A phenylalanine on a loop of the target, a bacterial STAS domain-containing protein, lay against several side chains of the starting nanobody. Around it were arginines, a partly hydrophobic helical surface and an aromatic N-terminal stretch.

Target: MLFIWFPFSNDVNNNSSILFGLFDEFLWVRCSGRGSFANSPTVKSLGDDYIASGGRLIVIDLETCSGIDSTFMGTLAGLSRRLLPIGGSVQIASPSERCLSALESLGLDALLSIEPPTAPWRGKVEQIRAALGTENAPSVHLDAKEQTLHVLNSHLTLSEMSEENEEKFRNVTDCLKEELERQNDQ

Starting nanobody: QVQLVESGGGLVQPGGSLRLSCAASGRTFLLYYMNWVRQPPGKGLEWVSGISAIDGDTTYADSVEGRFTIIRDNDKKMVYLQMTSLKTEDTAVYYCARTSIPTLVMDYEGQGTQVTVSS

Computed backbone of the complex, before any changes:
Amino acid sequence: MLFIWFPFSNDVNNNSSILFGLFDEFLWVRCSGRGSFANSPTVKSLGDDYIASGGRLIVIDLETCSGIDSTFMGTLAGLSRRLLPIGGSVQIASPSERCLSALESLGLDALLSIEPPTAPWRGKVEQIRAALGTENAPSVHLDAKEQTLHVLNSHLTLSEMSEENEEKFRNVTDCLKEELERQNDQ
Amino acid sequence: QVQLVESGGGLVQPGGSLRLSCAASGRTFLLYYMNWVRQPPGKGLEWVSGISAIDGDTTYADSVEGRFTIIRDNDKKMVYLQMTSLKTEDTAVYYCARTSIPTLVMDYEGQGTQVTVSS
Repeated sequence: MLFIWFPFSNDVNNNSSILFGLFDEFLWVRCSGRGSFANSPTVKSLGDDYIASGGRLIVIDLETCSGIDSTFMGTLAGLSRRLLPIGGSVQIASPSERCLSALESLGLDALLSIEPPTAPWRGKVEQIRAALGTENAPSVHLDAKEQTLHVLNSHLTLSEMSEENEEKFRNVTDCLKEELERQNDQ
Repeated sequence: QVQLVESGGGLVQPGGSLRLSCAASGRTFLLYYMNWVRQPPGKGLEWVSGISAIDGDTTYADSVEGRFTIIRDNDKKMVYLQMTSLKTEDTAVYYCARTSIPTLVMDYEGQGTQVTVSS
């Protein structure tokens, strides 16, 4: 029997949510619960739209985030790689020890600005969070091919950062490439 | 499609321990986020724990965190649930379930394994 989706809208662990707000100097994205391959397309879409509109600073608020997977981190890395050449950045606010350790394990502390001391949002975090709406960002629905490509691209981005990351993700990226070929043959 | 076979259930006293096993087959095991779900007597399915093939990230329901550990061996295509400090509320049929990373659909195919915690 095929049935319900659990891991990233878990009824027993408070559902994950993505809230966001546009501010004069930045896009603020608040991830509550888990950041994962299931909701990273939503974060990518928010970031893509913001960059297309001329935005340059994206802040990812992890205060109530219980954990992040490599697809979520690869999504952030991808946004940062687009922003750095044009003078922008992706910044991380309030990561837990677990989330910080995850970011550091993949070398993202070199690509993202974690808790930067001179950010325009310093001293204003509680005001920013209070100003966010309560309605989740519209969920992005990808078909199976789009989702496979999203996860693949996230991991290719991480793999390009270091030999250690390339080795870590080689089997997964090979598997995703094979799955994408299977989907194209359908 | 990956085939899933659960084993390792049994009768234990409260405070006891068990380790459940899930044997998977199929070439696309790495494309699945693997889960344990359970069905207590007379109740619906309840998610217990999950683990990513991609990065090994683990998640737990509040009711089992600190007592249960999910483990994944990608080479052997095995998923385990190490259960400790078992309570009578943990009595259920336990199923190994998978979430397809491409489609986000969760399913299970096995008969499950019965865990009974009683004095």

The structures were all modelled, so read every effect on binding as a prediction, not a measurement. Substitutions were always in the nanobody, and each mutant was compared with the parent sequence, meaning the best design up to that point.

## Position 31

The first substitution was leucine 31 to phenylalanine. Leu31 rested against target Cys175, Leu176 and Glu179. The predicted effect was strongly negative. No reliable binding arrangement emerged, perhaps because a rigid ring fitted this helix less well than a branched chain.

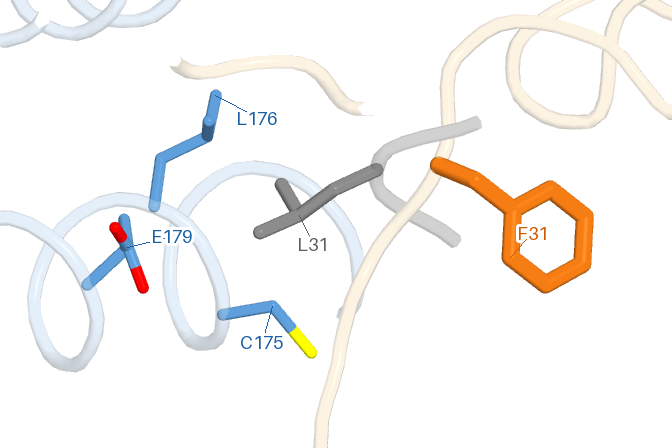
Leucine 31 to phenylalanine, with the old side chain gray, the new one orange, and target Cys175, Leu176 and Glu179 blue. Only one of the repeated predictions is pictured each time, with dashes for its possible hydrogen bonds; the discussion ignores those that don't recur across predictions.

## Position 35

Asparagine 35 to glutamate altered a residue with no lasting target contact. This mutant underperformed in silico and could not be placed with confidence. The contacts offered no explanation.

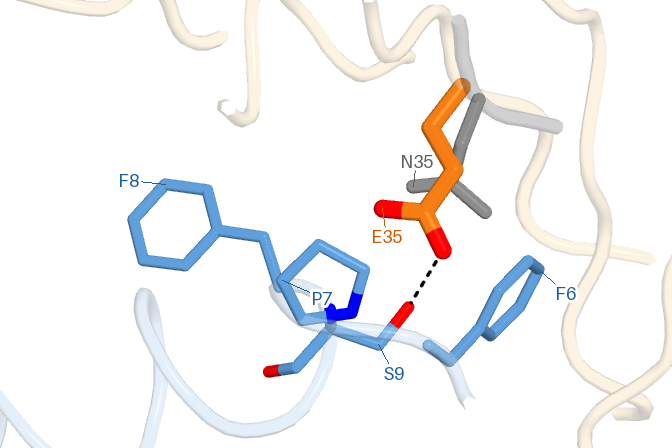
Asparagine 35 to glutamate, with target Phe6, Pro7 and Phe8.

## Position 57

Aspartate 57 to glutamine replaced a side chain that formed salt bridges with target Arg34 and Arg98. The mutant underperformed badly in silico, leaving its binding mode uncertain. Glutamine can hydrogen-bond but has no charge, so lost attraction to the arginines was a likely cause.

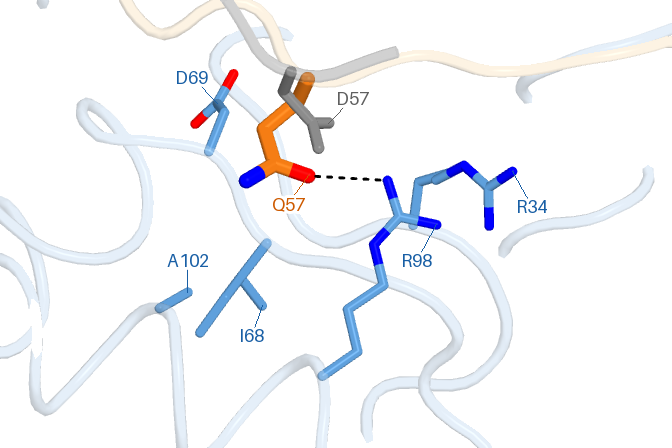
Aspartate 57 to glutamine, with target Arg34, Asp69 and Arg98.

## Positions 57, 99 and 102

This mutant combined aspartate 57 to tyrosine, threonine 99 to tryptophan and proline 102 to tryptophan. Asp57 paired with the target arginines, Thr99 had no regular partner, and Pro102 touched target Ala144. Together their predicted effect was negative.

The nanobody shifted. Tyr57 hydrogen-bonded to target Ser66 and Arg98, Trp99 lay on target Phe37 and Ala38, and Trp102 contacted target Ala144, Gln147, Thr148 and Glu179. These gains may not have repaid the lost salt bridges, though no substitution could be blamed individually.

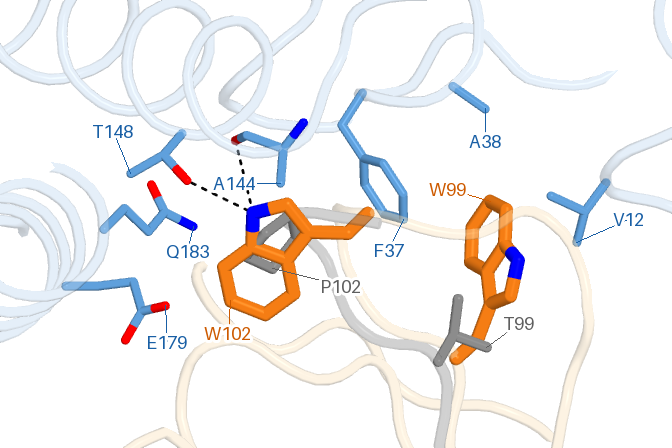
Proline 102 to tryptophan and threonine 99 to tryptophan, with target Phe37, Ala38, Ala144 and Thr148.

## Position 33

Next came tyrosine 33 to glutamate, where the ring had leaned on target Phe37. The mutant outperformed the parent sequence in silico and took its place. Glu33 still touched that phenylalanine and added a salt bridge to target Arg34, suggesting that complementary charge was worth more here than an aromatic ring.

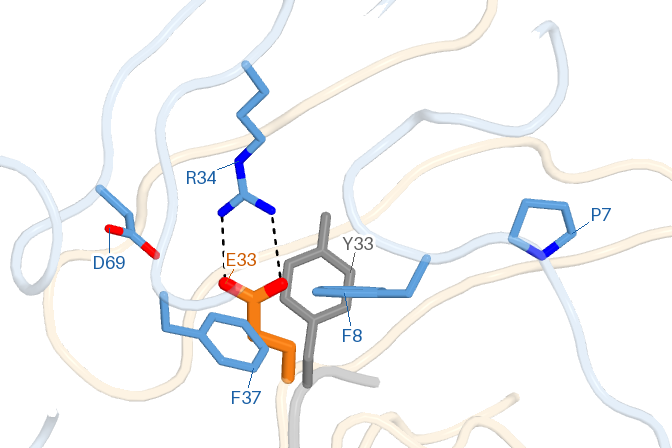
Tyrosine 33 to glutamate, with target Arg34, Phe37 and Asp69.

## Position 104

Leucine 104 to phenylalanine enlarged a side chain lying against target Phe37 and Ala38. The predicted effect was large and negative, with no dependable model of the complex. The ring may have been hard to accommodate among the neighbours it had in this parent sequence.

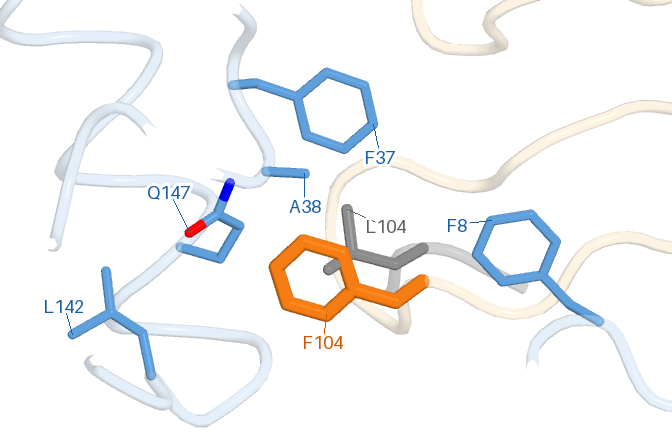
Leucine 104 to phenylalanine, with target Phe37, Ala38 and Gln147.

## Positions 52, 54 and 101

Serine 52 to aspartate came with isoleucine 54 to phenylalanine and isoleucine 101 to leucine. Ser52 grazed target Arg34, Ile54 met target Phe169 and Val172, and Ile101 met target Phe37 and Val151. In silico, the combination underperformed by a wide margin. Its placement was unresolved. Reshaping both hydrophobic contacts may have been costly, but the effects could not be separated.

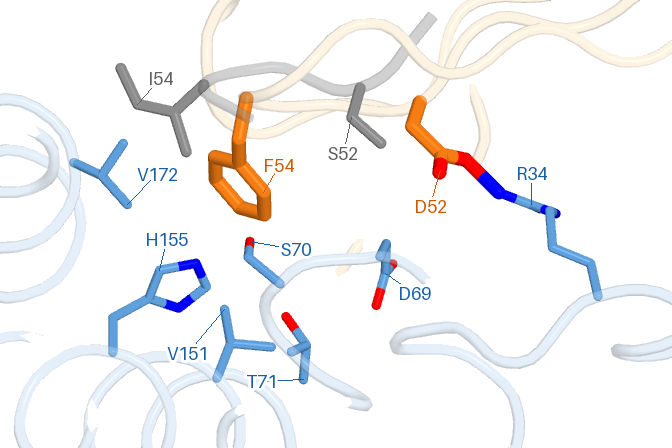
Isoleucine 54 to phenylalanine and serine 52 to aspartate, with target Arg34, His155 and Val172.

## Position 101

Isoleucine 101 to phenylalanine was tested alone, at the contact with target Phe37 and Val151. It had a strongly negative predicted effect. No convincing complex formed, possibly because this spot suited a compact aliphatic group better than a ring.

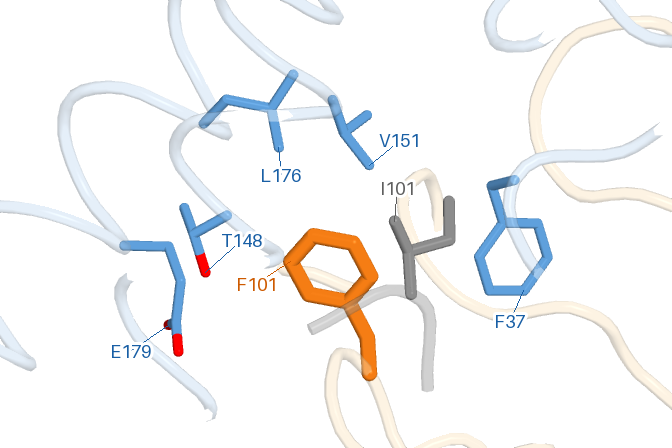
Isoleucine 101 to phenylalanine, with target Phe37, Thr148 and Val151.

## Position 55

Aspartate 55 to asparagine neutralized a residue that touched target Asp69 and Ser70 and hydrogen-bonded to the latter's backbone. The predicted effect was about neutral, and Asp55 stayed. Asn55 kept only the packing against target Ser70. Relief from a nearby like charge may have offset the lost hydrogen bond.

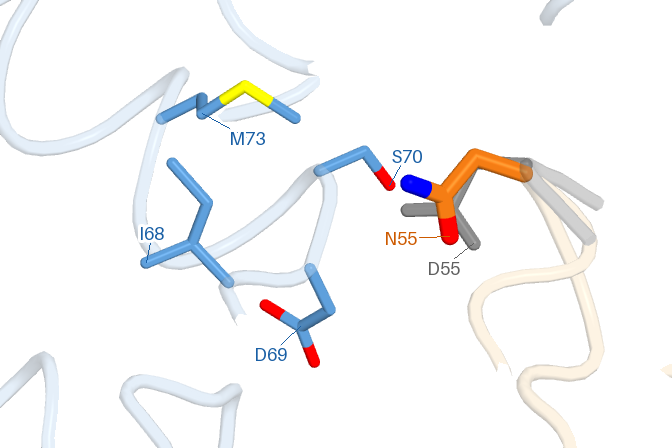
Aspartate 55 to asparagine, with target Asp69 and Ser70.

## Position 33 again

Glutamate 33 to tryptophan replaced the residue that paired with target Arg34 and touched target Phe37. This mutant underperformed severely in silico, with no trustworthy placement. Lost charge probably contributed, but since neutral tyrosine had been accommodated, the indole's bulk may also have mattered.

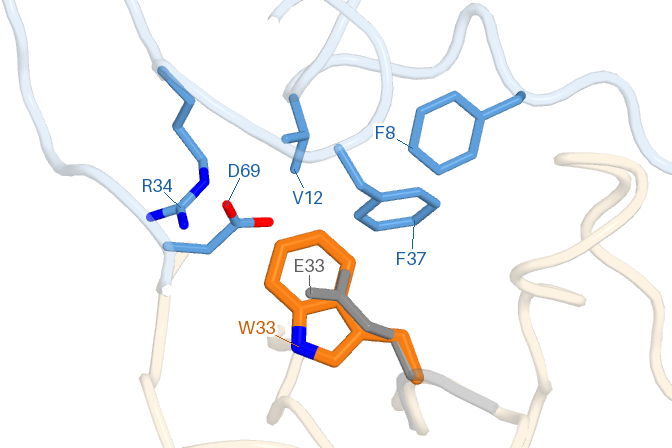
Glutamate 33 to tryptophan, with target Arg34 and Phe37.

## Position 107

Aspartate 107 to isoleucine changed a residue in contact with target Phe3. The predicted effect was sharply negative, and the binding geometry became uncertain. That contact did not explain the loss, although a branched hydrophobic residue might have disturbed the nanobody's own loop.

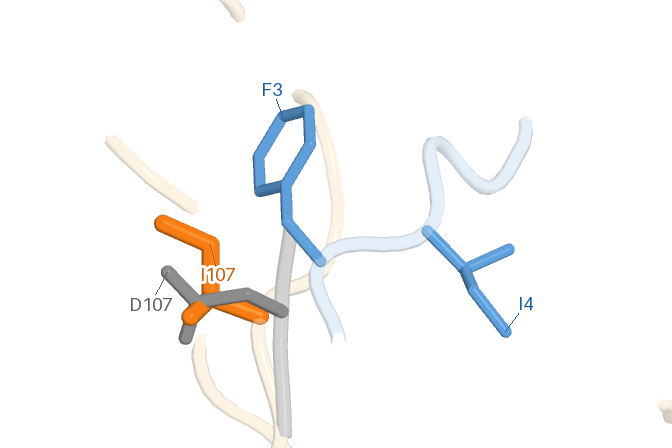
Aspartate 107 to isoleucine, overlaid on the parent sequence's pose, with target Phe3 and Ile4.

## Positions 33, 54 and 104

Glutamate 33 to tyrosine was joined by isoleucine 54 to alanine and leucine 104 to glycine. On the target, Glu33 engaged Arg34 and Phe37, Ile54 touched Phe169 and Val172, and Leu104 touched Phe37 and Ala38. The mutant underperformed in silico. Tyr33 lacked the salt bridge, Ala54 kept its partners with a smaller side chain, and Gly104 made no persistent contact. Any of these could have contributed.

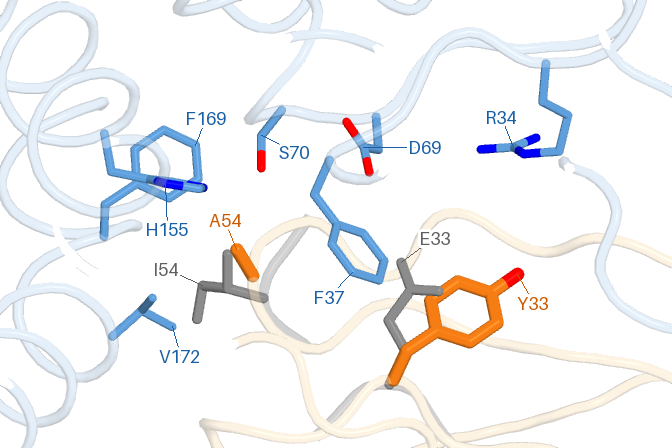
Isoleucine 54 to alanine and glutamate 33 to tyrosine, with target Arg34, Phe37, Phe169 and Val172.

## Positions 33, 59 and 106

Here glutamate 33 to tryptophan accompanied threonine 59 to leucine and methionine 106 to tryptophan. Glu33 paired with target Arg34, which Thr59 only brushed, and Met106 lay on target Phe6. A large negative effect was predicted, without a credible binding mode. Trp33 had done similar harm alone, so little could be inferred about the others.

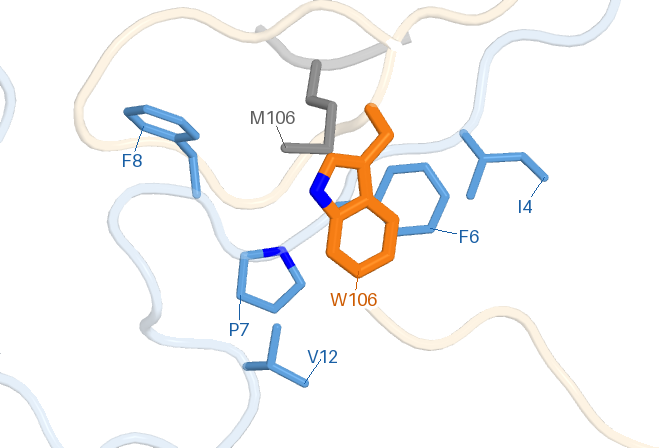
Methionine 106 to tryptophan, overlaid on the parent sequence's pose, with target Phe6, Pro7 and Phe8.

## Position 102

Proline 102 to leucine changed a residue that only skimmed target Ala144, Gln147, Thr148, Glu179 and Gln183. The predicted effect was positive, and Leu102 joined Glu33 in the parent sequence.

The leucine settled against target Thr148, Leu176 and Glu179, and the backbone of nanobody Ile101 gained a hydrogen bond to target Gln147. Fuller packing apparently outweighed the losses, which included the salt bridge from Asp57 to target Arg34.

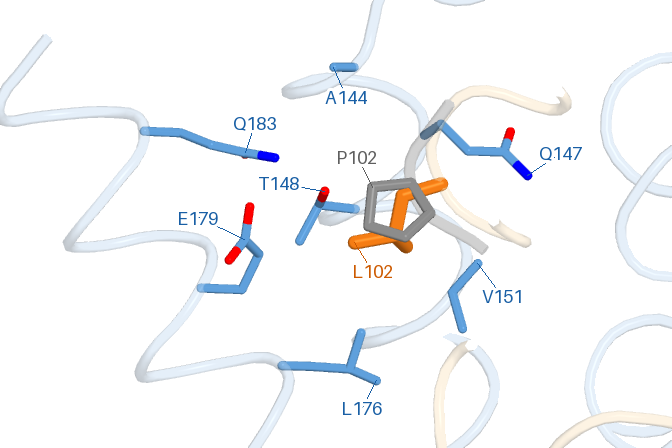
Proline 102 to leucine, with target Thr148, Leu176 and Glu179.

## Position 100

Serine 100 to methionine lengthened a residue in marginal contact with target Phe37. The mutant underperformed in silico. Met100 found no stable partner, and Tyr108 lost contact with target Phe6, so the longer chain may have unsettled the loop while adding nothing.

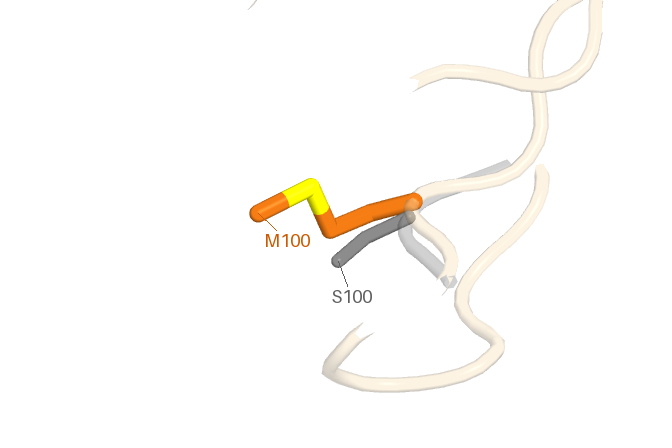
Serine 100 to methionine, with no target residue near enough to draw.

## Position 102 again

Leucine 102 to phenylalanine put a ring where leucine met target Thr148, Leu176 and Glu179. The predicted effect was very negative, and the complex could not be modelled reliably. Shape or context seemed likelier causes than size alone, since tryptophan had fitted here in a shifted triple mutant.

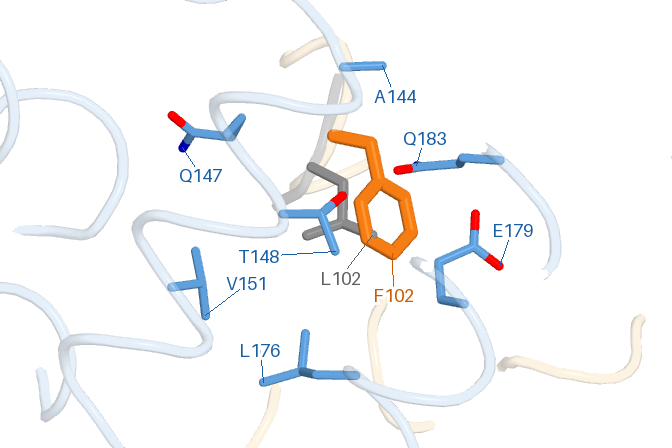
Leucine 102 to phenylalanine, with target Thr148, Val151 and Leu176.

## Position 108

Tyrosine 108 to phenylalanine removed the hydroxyl from a ring touching target Phe6. Performance in silico was essentially unchanged, and Tyr108 was retained. Phe108 made the same contact, suggesting that the hydroxyl mattered little.

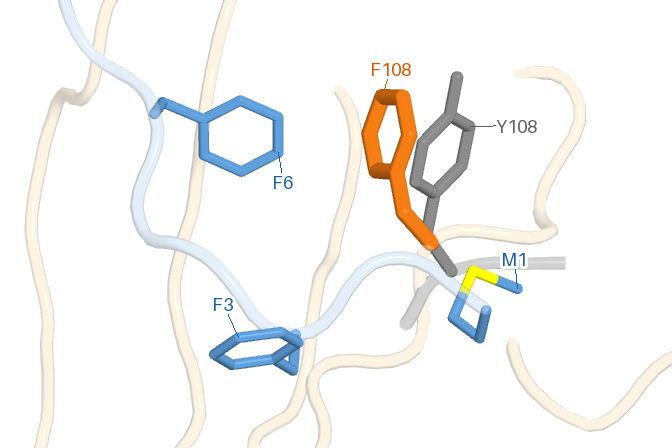
Tyrosine 108 to phenylalanine, with target Met1, Phe3 and Phe6.

## Positions 28, 59 and 104

This mutant carried threonine 28 to asparagine, threonine 59 to proline and leucine 104 to phenylalanine. Thr28 just reached target Cys175 and Glu179, Thr59 had no consistent contact, and Leu104 touched target Phe37, Ala38 and Gln147. It outperformed the parent sequence in silico, and all three substitutions were kept.

Asn28 rested on target Cys175 and hydrogen-bonded to target Glu179, Pro59 grazed target Arg34, and Phe104 kept the leucine's partners. New hydrogen bonds linked Ser52 to target Arg34 and the Asp55 backbone to target Ser70. Phe104 had been harmful earlier, so Leu102 or the accompanying substitutions may have made it tolerable. No single change could be credited.

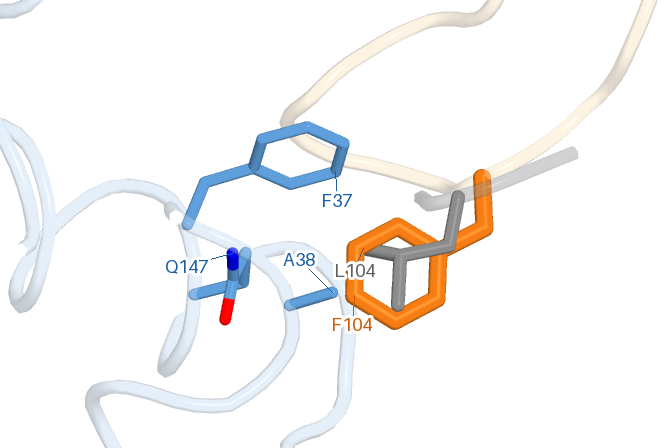
Leucine 104 to phenylalanine, beside target Phe37, Ala38 and Gln147.

## What the predictions favored

That mutant was the best overall and far outperformed the starting nanobody in silico, with a confidently modelled interface. It differed from the start by Asn28, Glu33, Pro59, Leu102 and Phe104.

Final nanobody: QVQLVESGGGLVQPGGSLRLSCAASGRNFLLYEMNWVRQPPGKGLEWVSGISAIDGDTPYADSVEGRFTIIRDNDKKMVYLQMTSLKTEDTAVYYCARTSILTFVMDYEGQGTQVTVSS

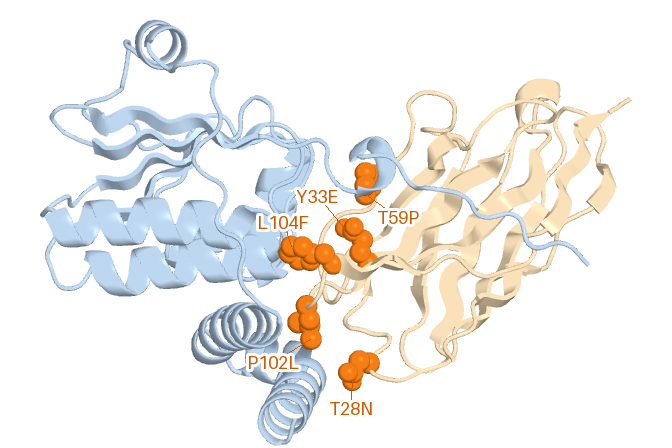
The whole final complex, with the target pale blue, the nanobody pale orange and the substituted side chains as orange spheres.

The predictions favored acidic side chains at nanobody positions 33 and 57, both paired with target Arg34 in the final model. They also favored medium-sized aliphatic groups: Leu31 against target Cys175 and Leu176, Ile101 against target Phe37 and Val151, and Leu102 against target Thr148 and Leu176. Ile54 covered target Phe169 and Val172, though it was never varied alone. Nanobody position 104 took leucine or phenylalanine depending on context, while positions 55 and 108 tolerated conservative substitutions.

The changes to avoid, on these predictions, were removing the charge at nanobody positions 33, 57 or 107, introducing Glu35 or Met100, and placing phenylalanine at 31, 101 or 102. Matching charge and shape generally served this target better than adding bulk.